# A nanobody against the strands and loop of Spore-associated protein A

Exposed backbone poses a chemical problem for a binder: its polar groups give up water readily only when a new hydrogen-bond partner arrives at a suitable distance and angle. This site on Spore-associated protein A, from Streptomyces, mixes such backbone with aromatic rings and lysines, spread over strands and a glycine-rich loop.

Target sequence: MLGGVIAMAPTASAATQYGCPGKKIASYSVTERNEGFNLSNVYLYYDGATGKNCVVNRRTGLGEFGTRARLEVHLWAVGGQSASDVGNFAEQAGPISISAPGRCIRVKAVVHTVSGYYGDLEFGGFCG

Starting nanobody: EVQLVESGGGLVQAGGSLRLSCVASGITLDDRVLAWYRQPPGNERDWVATIYGRESAYADSVKGRFTVSRDNAKNTLYLQMNSLEPEDTATYYCWDKRSDIWGQGTLVTVSS

In silico complex, binder last:
């Protein structure tokens, strides 16, 4: 029962990180508007078993991890499904997931802190 | 029948450099999401870098040291690894999102 081309993580269950199944395919920093320090990390995951894209927007220490303030993540397929998670979150916005077969996706993330820091980021692509 | 074949791994001293190659057959690499992952001994496979079009993304642990690139004429994905550290020791795999196919891996060992 051995062998084959096993190029993947252990098969006991689909791996998840921060509530997103699949494998990480990108990571981007949301930086503070004036000073440029990292307020949060946006992680993008793709699950080959379901074809879904999943995203989280997770505070850093400089983004006041553990202290509730406005935090947003938005994920949409061009011409397709969309999802958002917006609220006062201490740790992360998301996970949110969509299916985007044959389409490109876009992600928008927004971070506020109690100290008054602000950052946002929009990126896209990852078509197919 | 899509195949991805990694090569270029080997033993290198800390501070050194290696360039890994991933040659594709059965597909062309244009307009694809392609990535490198690595599996340190006894650990889970970790994401390293992704390329799509002119854009790339890197894990924090490799930013500034590793560069992913693609040569469409040679149908090859590359990972240039500079300033190698012992913690970079792993089997490196390339992956094509569209086909969900992995290569067999190439071992990189970084000695102190």
């Amino acid at each position: 029962m051995l062998g084959g081309v096993i190029a993947m993580a252990p098969t006991a269950s689909a791996a998840t990180q921060y509530g997103c199944p699949g494998k990480k395919i990108a990571s981007y920093s949301v930086t503070e508007r004036n000073e440029g320090f990292n307020l949060s990390n946006v992680y993008l995951y793709y699950d080959g078993a379901t074809g879904k894209n999943c995203v989280v927007n997770r505070r850093t220490g400089l983004g006041e991890f553990g202290t509730r303030a406005r935090l947003e993540v938005h994920l949409w397929a061009v011409g397709g499904q969309s999802a958002s998670d917006v609220g006062n979150f201490a740790e992360q916005a998301g996970p949110i997931s969509i299916s985007a077969p044959g389409r490109c996706i876009r992600v928008k993330a927004v971070v506020h802190t109690v100290s008054g820091y602000y950052g946002d980021l929009e990126f896209g692509g990852f078509c197919g | 029948e899509v195949q991805l074949v990694e090569s270029g791994g080997g033993l290198v001293q800390a501070g050194g450099s290696l360039r890994l190659s991933c040659v594709a057959s059965g597909i062309t690499l244009d307009d694809r999401v392609l990535a490198w992952y690595r599996q340190p001994p006894g650990n889970e496979r970790d994401w390293v870098a992704t390329i799509y079009g002119r854009e790339s993304a890197y894990a924090d642990s490799v930013k500034g040291r590793f560069t992913v690139s693609r040569d469409n004429a040679k149908n090859t994905l590359y990972l240039q690894m500079n300033s190698l550290e012992p913690e970079d020791t792993a089997t490196y795999y390339c992956w094509d999102k569209r086909s969900d196919i992995w290569g067999q891996g190439t071992l990189v060992t970084v000695s102190s």

All structures and outcomes here are computed, and none has been confirmed by experiment. Residues are numbered sequentially along each chain, without an antibody numbering scheme. Every change is in the binder, and each variant is built from and compared with the incumbent, the best design so far.

## CDR2 and the target backbone

The first variant is Y52R/E55N, in the binder's second complementarity-determining region (CDR2). Binder Tyr52 only grazes target Phe126, and binder Glu55 has no consistent partner. Predicted binding is much weaker. The variant cannot be placed reliably on the target, so there are no new contacts to show which change is responsible.

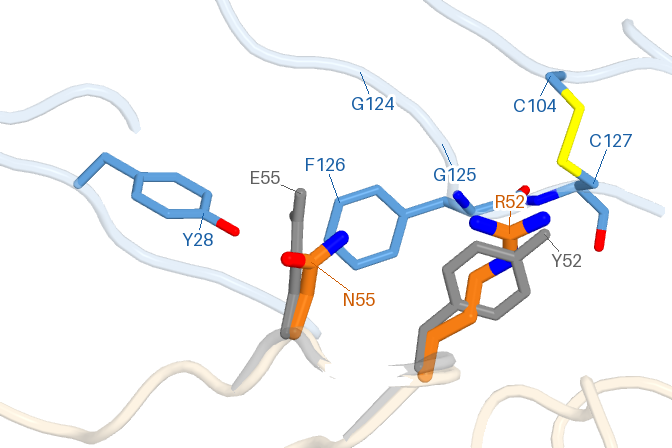
Y52R/E55N is overlaid on the incumbent's pose, with old side chains in gray, new ones in orange, and target residues including Tyr28 and Phe126 in blue. Dashes in these pictures mark polar contacts in a single prediction; only those that persist from model to model count as bonds in the text.

T50I/Y52P replaces the same tyrosine along with binder Thr50, which hydrogen-bonds to the backbone of target Ile25. The pair is computed to be strongly unfavorable, and no dependable binding mode emerges. Isoleucine lacks threonine's hydroxyl and proline restricts the backbone, so either could be the cause.

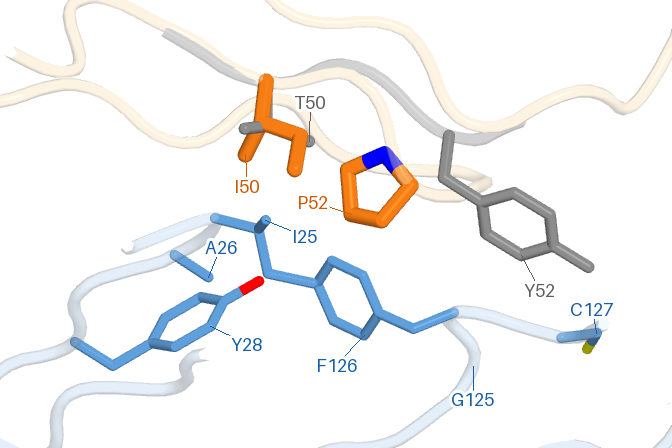
T50I/Y52P is overlaid on the incumbent's pose near target Ile25, Ala26 and Phe126.

T50Y alters only the threonine that bonds to target Ile25. The modelled interaction gets much weaker, leaving the binder's position uncertain. Tyrosine also has a hydroxyl, but carries it at the end of a large ring, probably too far out to make the same bond.

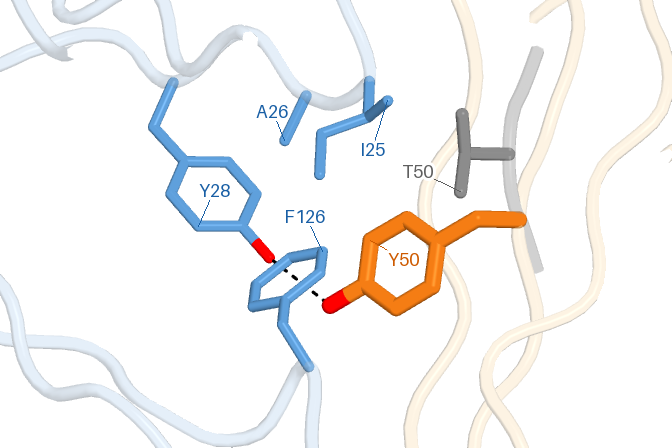
T50Y is shown with target Ile25, Ala26, Tyr28 and Phe126.

## The CDR3 and CDR2 sides of the site

K97V changes a CDR3 lysine that lies against target Tyr46 and hydrogen-bonds to the backbone of target Gly128. Predicted binding falls sharply, and the complex has no reliable arrangement. A short, nonpolar valine presumably supplies neither lysine's reach nor its polar tip.

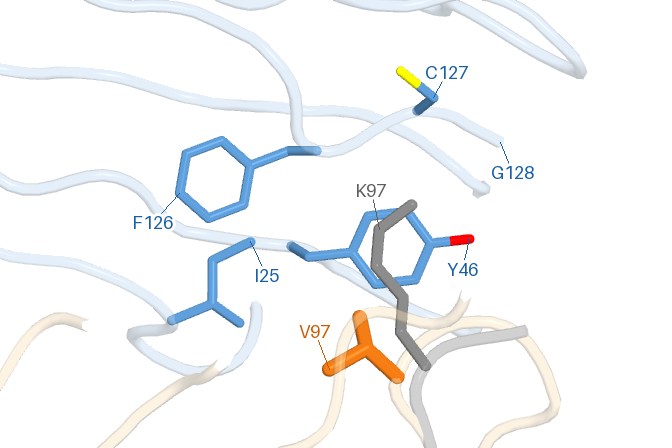
K97V is overlaid on the incumbent's pose near target Tyr46 and Gly128.

In CDR2, A57G removes the methyl group that rests on target Ala26. This is computed to be highly unfavorable, with no trustworthy placement of the binder. Lost packing, a more flexible backbone, or both may explain why so small a change matters.

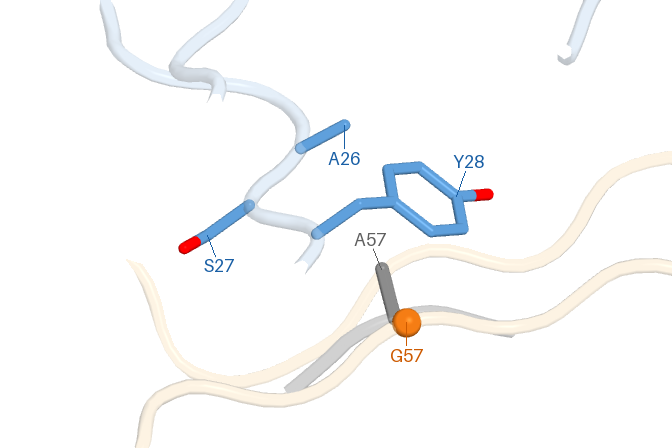
A57G is shown with target Ala26, Ser27 and Tyr28.

K97R puts another positive residue in place of the lysine that meets target Tyr46 and Gly128. The modelled interaction gets weaker. Arginine still touches target Tyr46, but its hydrogen bond goes to the backbone of target Phe126, and binder Trp95 loses contact with target Tyr46. The broader charged group may disturb the packing nearby.

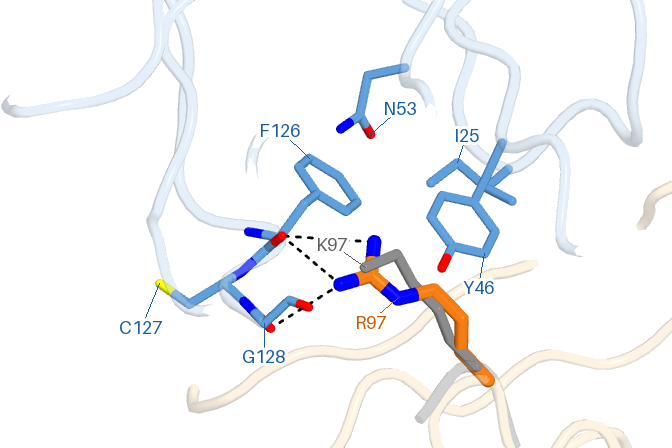
K97R is shown with target Tyr46, Phe126 and Gly128.

Y52N substitutes a small amide for the CDR2 ring that brushes target Phe126. Predicted binding is much stronger, and this variant replaces the starting design as the incumbent. Binder Asn52 hydrogen-bonds to the backbone of target Gly124 and Phe126 and nestles against target Gly125 and Phe126, while binder Ala57 gains contact with target Tyr28. Glycines leave their backbone accessible, and a compact polar side chain probably exploits that better than tyrosine does.

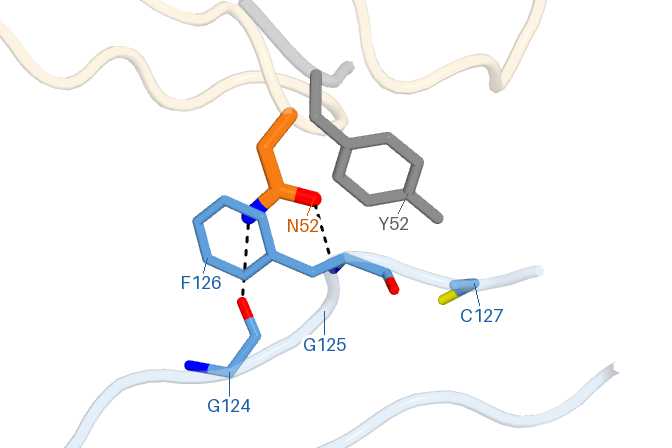
Y52N is shown with target Gly124, Gly125, Phe126 and Cys127.

## Around target Phe126 and Tyr28

With Y52N carried forward, V33W/A57I enlarges two binder residues: Val33 in CDR1, which touches target Phe126, and Ala57, which touches target Ala26 and Tyr28. The modelled interaction gets far weaker, and no convincing pose is found. Crowding is plausible, but it cannot be assigned to either change alone.

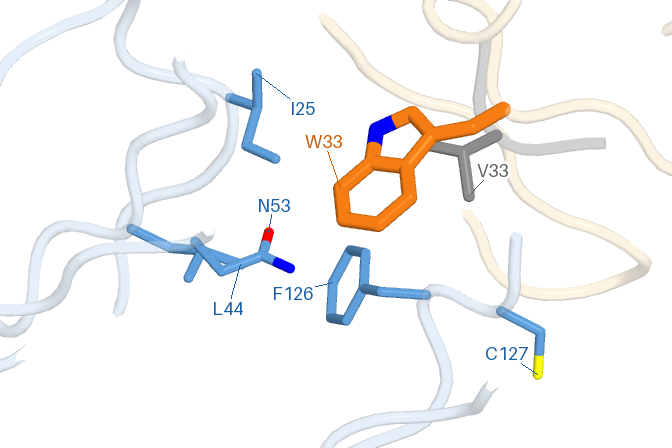
V33W is shown with target Ile25, Leu44, Asn53 and Phe126.

T50S/A57S places serine at the threonine bonded to target Ile25 and at the alanine beside target Ala26 and Tyr28. The combination is computed to be very unfavorable. Binder Ser50 keeps the backbone bond. Binder Ser57 stays against target Ala26 and bonds to the backbone of target Ser27, but no longer touches target Tyr28. Binder Trp47, in the framework, also loses a hydrogen bond to the backbone of target Ile25. The new polar contact apparently fails to repay these losses.

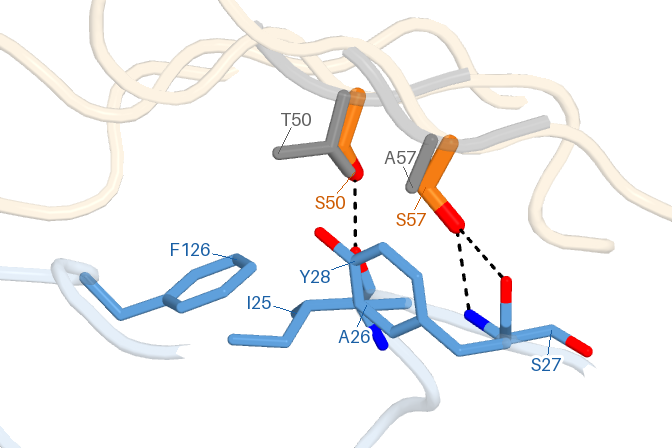
T50S/A57S is shown with target Ile25, Ala26, Ser27 and Tyr28.

V33A/Y58W trims the valine on target Phe126 and enlarges a CDR2 tyrosine that just skims target Ser27. Predicted binding is weaker. Binder Ala33 still reaches target Phe126, binder Trp58 finds no lasting partner, and binder Lys97 gains hydrogen bonds to target Asn53 and the Phe126 backbone, plus packing against that phenylalanine. These contacts do not readily explain the decline.

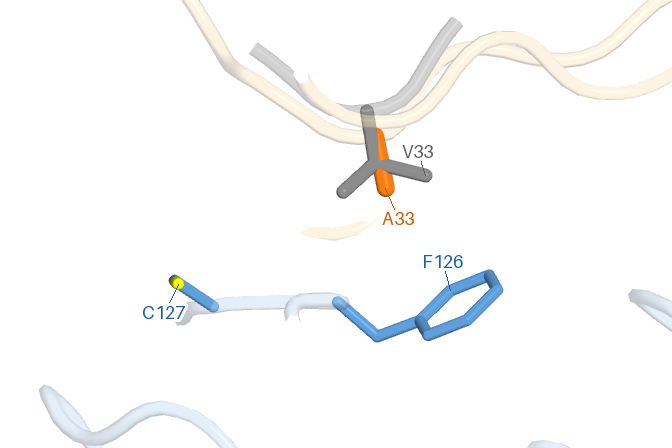
V33A is shown with target Phe126 and Cys127.

## CDR3 against target Lys23 and Tyr46

K97R now comes up in the Asn52 background, where binder Lys97 leans on target Tyr46. It is again computed to be unfavorable. Arginine keeps that packing, so the contacts offer no clear cause, although the repeated result suggests that positive charge alone is insufficient here.

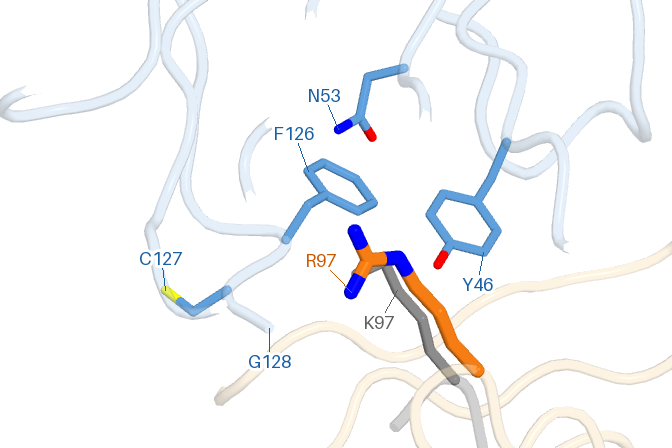
K97R is shown with target Tyr46, Asn53 and Phe126.

D100S replaces the CDR3 aspartate that forms a salt bridge with target Lys23. The modelled interaction weakens greatly. Binder Ser100 makes no persistent contact, and the likely cost is the missing negative partner for the target's lysine.

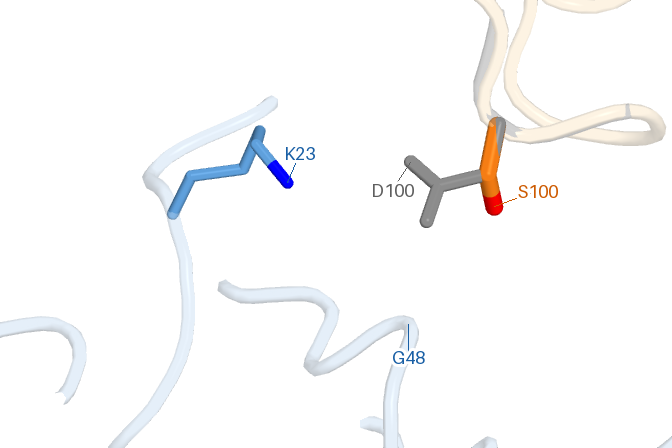
D100S is shown with target Lys23 and Gly48.

W95K exchanges the CDR3 tryptophan that spans target Lys23, Ile25 and Tyr46. Predicted binding is far weaker, with no well-defined complex. A flexible lysine probably cannot replace the broad ring surface, and its charge may repel target Lys23.

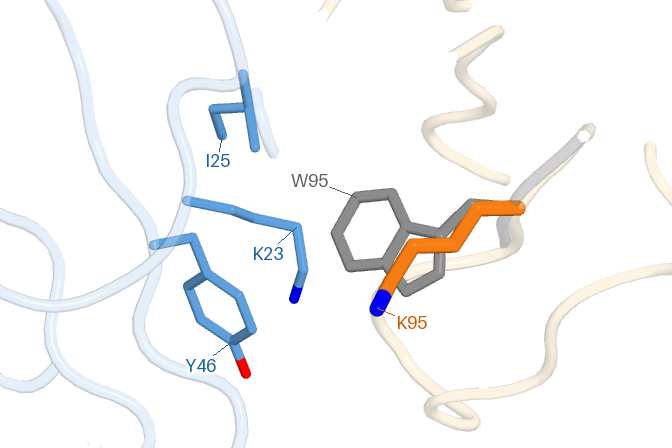
W95K is overlaid on the incumbent's pose near target Lys23, Ile25 and Tyr46.

## Along the target strand from Ile25 to Tyr28

T50Y/Y58Q alters the threonine bonded to target Ile25 and the tyrosine in marginal contact with target Ser27. It is computed to be strongly unfavorable, and the binder's placement is unresolved. This agrees with T50Y alone and says little about the glutamine.

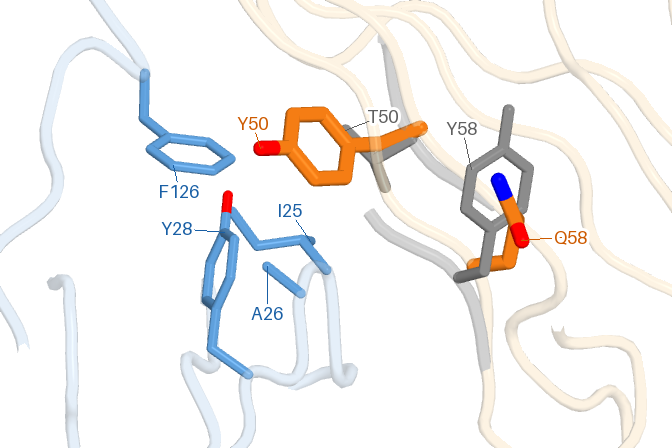
T50Y/Y58Q is overlaid on the incumbent's pose near target Ile25, Ala26 and Tyr28.

N52H/A57L changes the asparagine bonded to the backbone of target Gly124 and Phe126, together with the alanine on target Ala26 and Tyr28. The modelled interaction gets stronger, and the variant becomes the incumbent. Binder His52 keeps the bond and packing at target Phe126 but gives up the glycine contacts. Binder Leu57 spans target Ala26, Tyr28 and Phe126, and binder Glu55 now touches and hydrogen-bonds to target Tyr28. Leucine may fill nonpolar space between strand and loop, though neither change is tested alone.

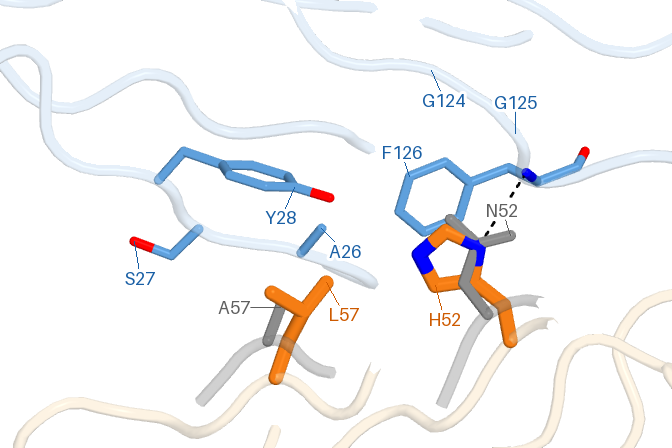
N52H/A57L is shown with target Ala26, Tyr28, Gly124 and Phe126.

Built on that incumbent, L57I/W95Y changes the leucine on target Ala26, Tyr28 and Phe126 and the tryptophan on target Lys23, Ile25 and Tyr46. Predicted binding is much weaker, and no reliable pose remains. Both changes conserve chemical class, so shape may be at issue: isoleucine branches closer to the backbone, and tyrosine offers a smaller ring surface. Their effects cannot be separated.

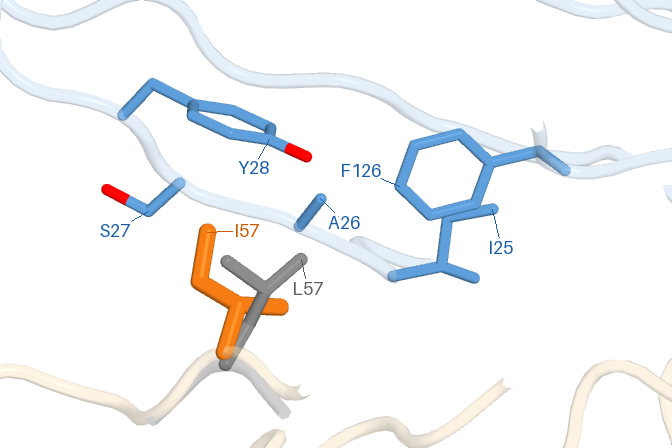
L57I is overlaid on the incumbent's pose near target Ala26, Tyr28 and Phe126.

## The interface as a whole

The best design overall is Y52H/A57L relative to the start, reached by way of Y52N. Its predicted binding is much stronger than the starting nanobody's, and its interface is modelled with confidence.

Final sequence: EVQLVESGGGLVQAGGSLRLSCVASGITLDDRVLAWYRQPPGNERDWVATIHGRESLYADSVKGRFTVSRDNAKNTLYLQMNSLEPEDTATYYCWDKRSDIWGQGTLVTVSS

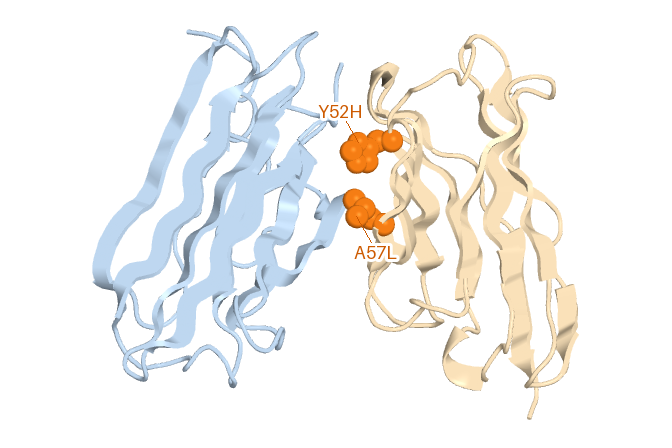
The final complex shows the target in pale blue and the binder in pale orange, with the Y52H/A57L side chains as orange spheres.

Along the target strand, the predictions favor a short hydroxyl-bearing side chain at binder position 50, specifically threonine. Binder Tyr37 and Trp47 also bond to that strand's backbone, and binder Trp102 lies against target Lys23, but these framework positions are untested. In CDR3, the predictions favor the broad aromatic Trp95, lysine at 97 beside target Tyr46, and the acidic Asp100 opposite target Lys23.

Near target Phe126, they favor a compact hydrogen-bonding residue at binder position 52: asparagine, or histidine together with leucine at 57. Binder Val33 and Leu57 supply nonpolar packing there.

The single changes to avoid, on these predictions, are T50Y, A57G, W95K, K97V, D100S and, less severely, K97R. Resizing binder Val33 or putting isoleucine or serine at binder position 57 also looks unpromising, although that evidence comes only from paired changes.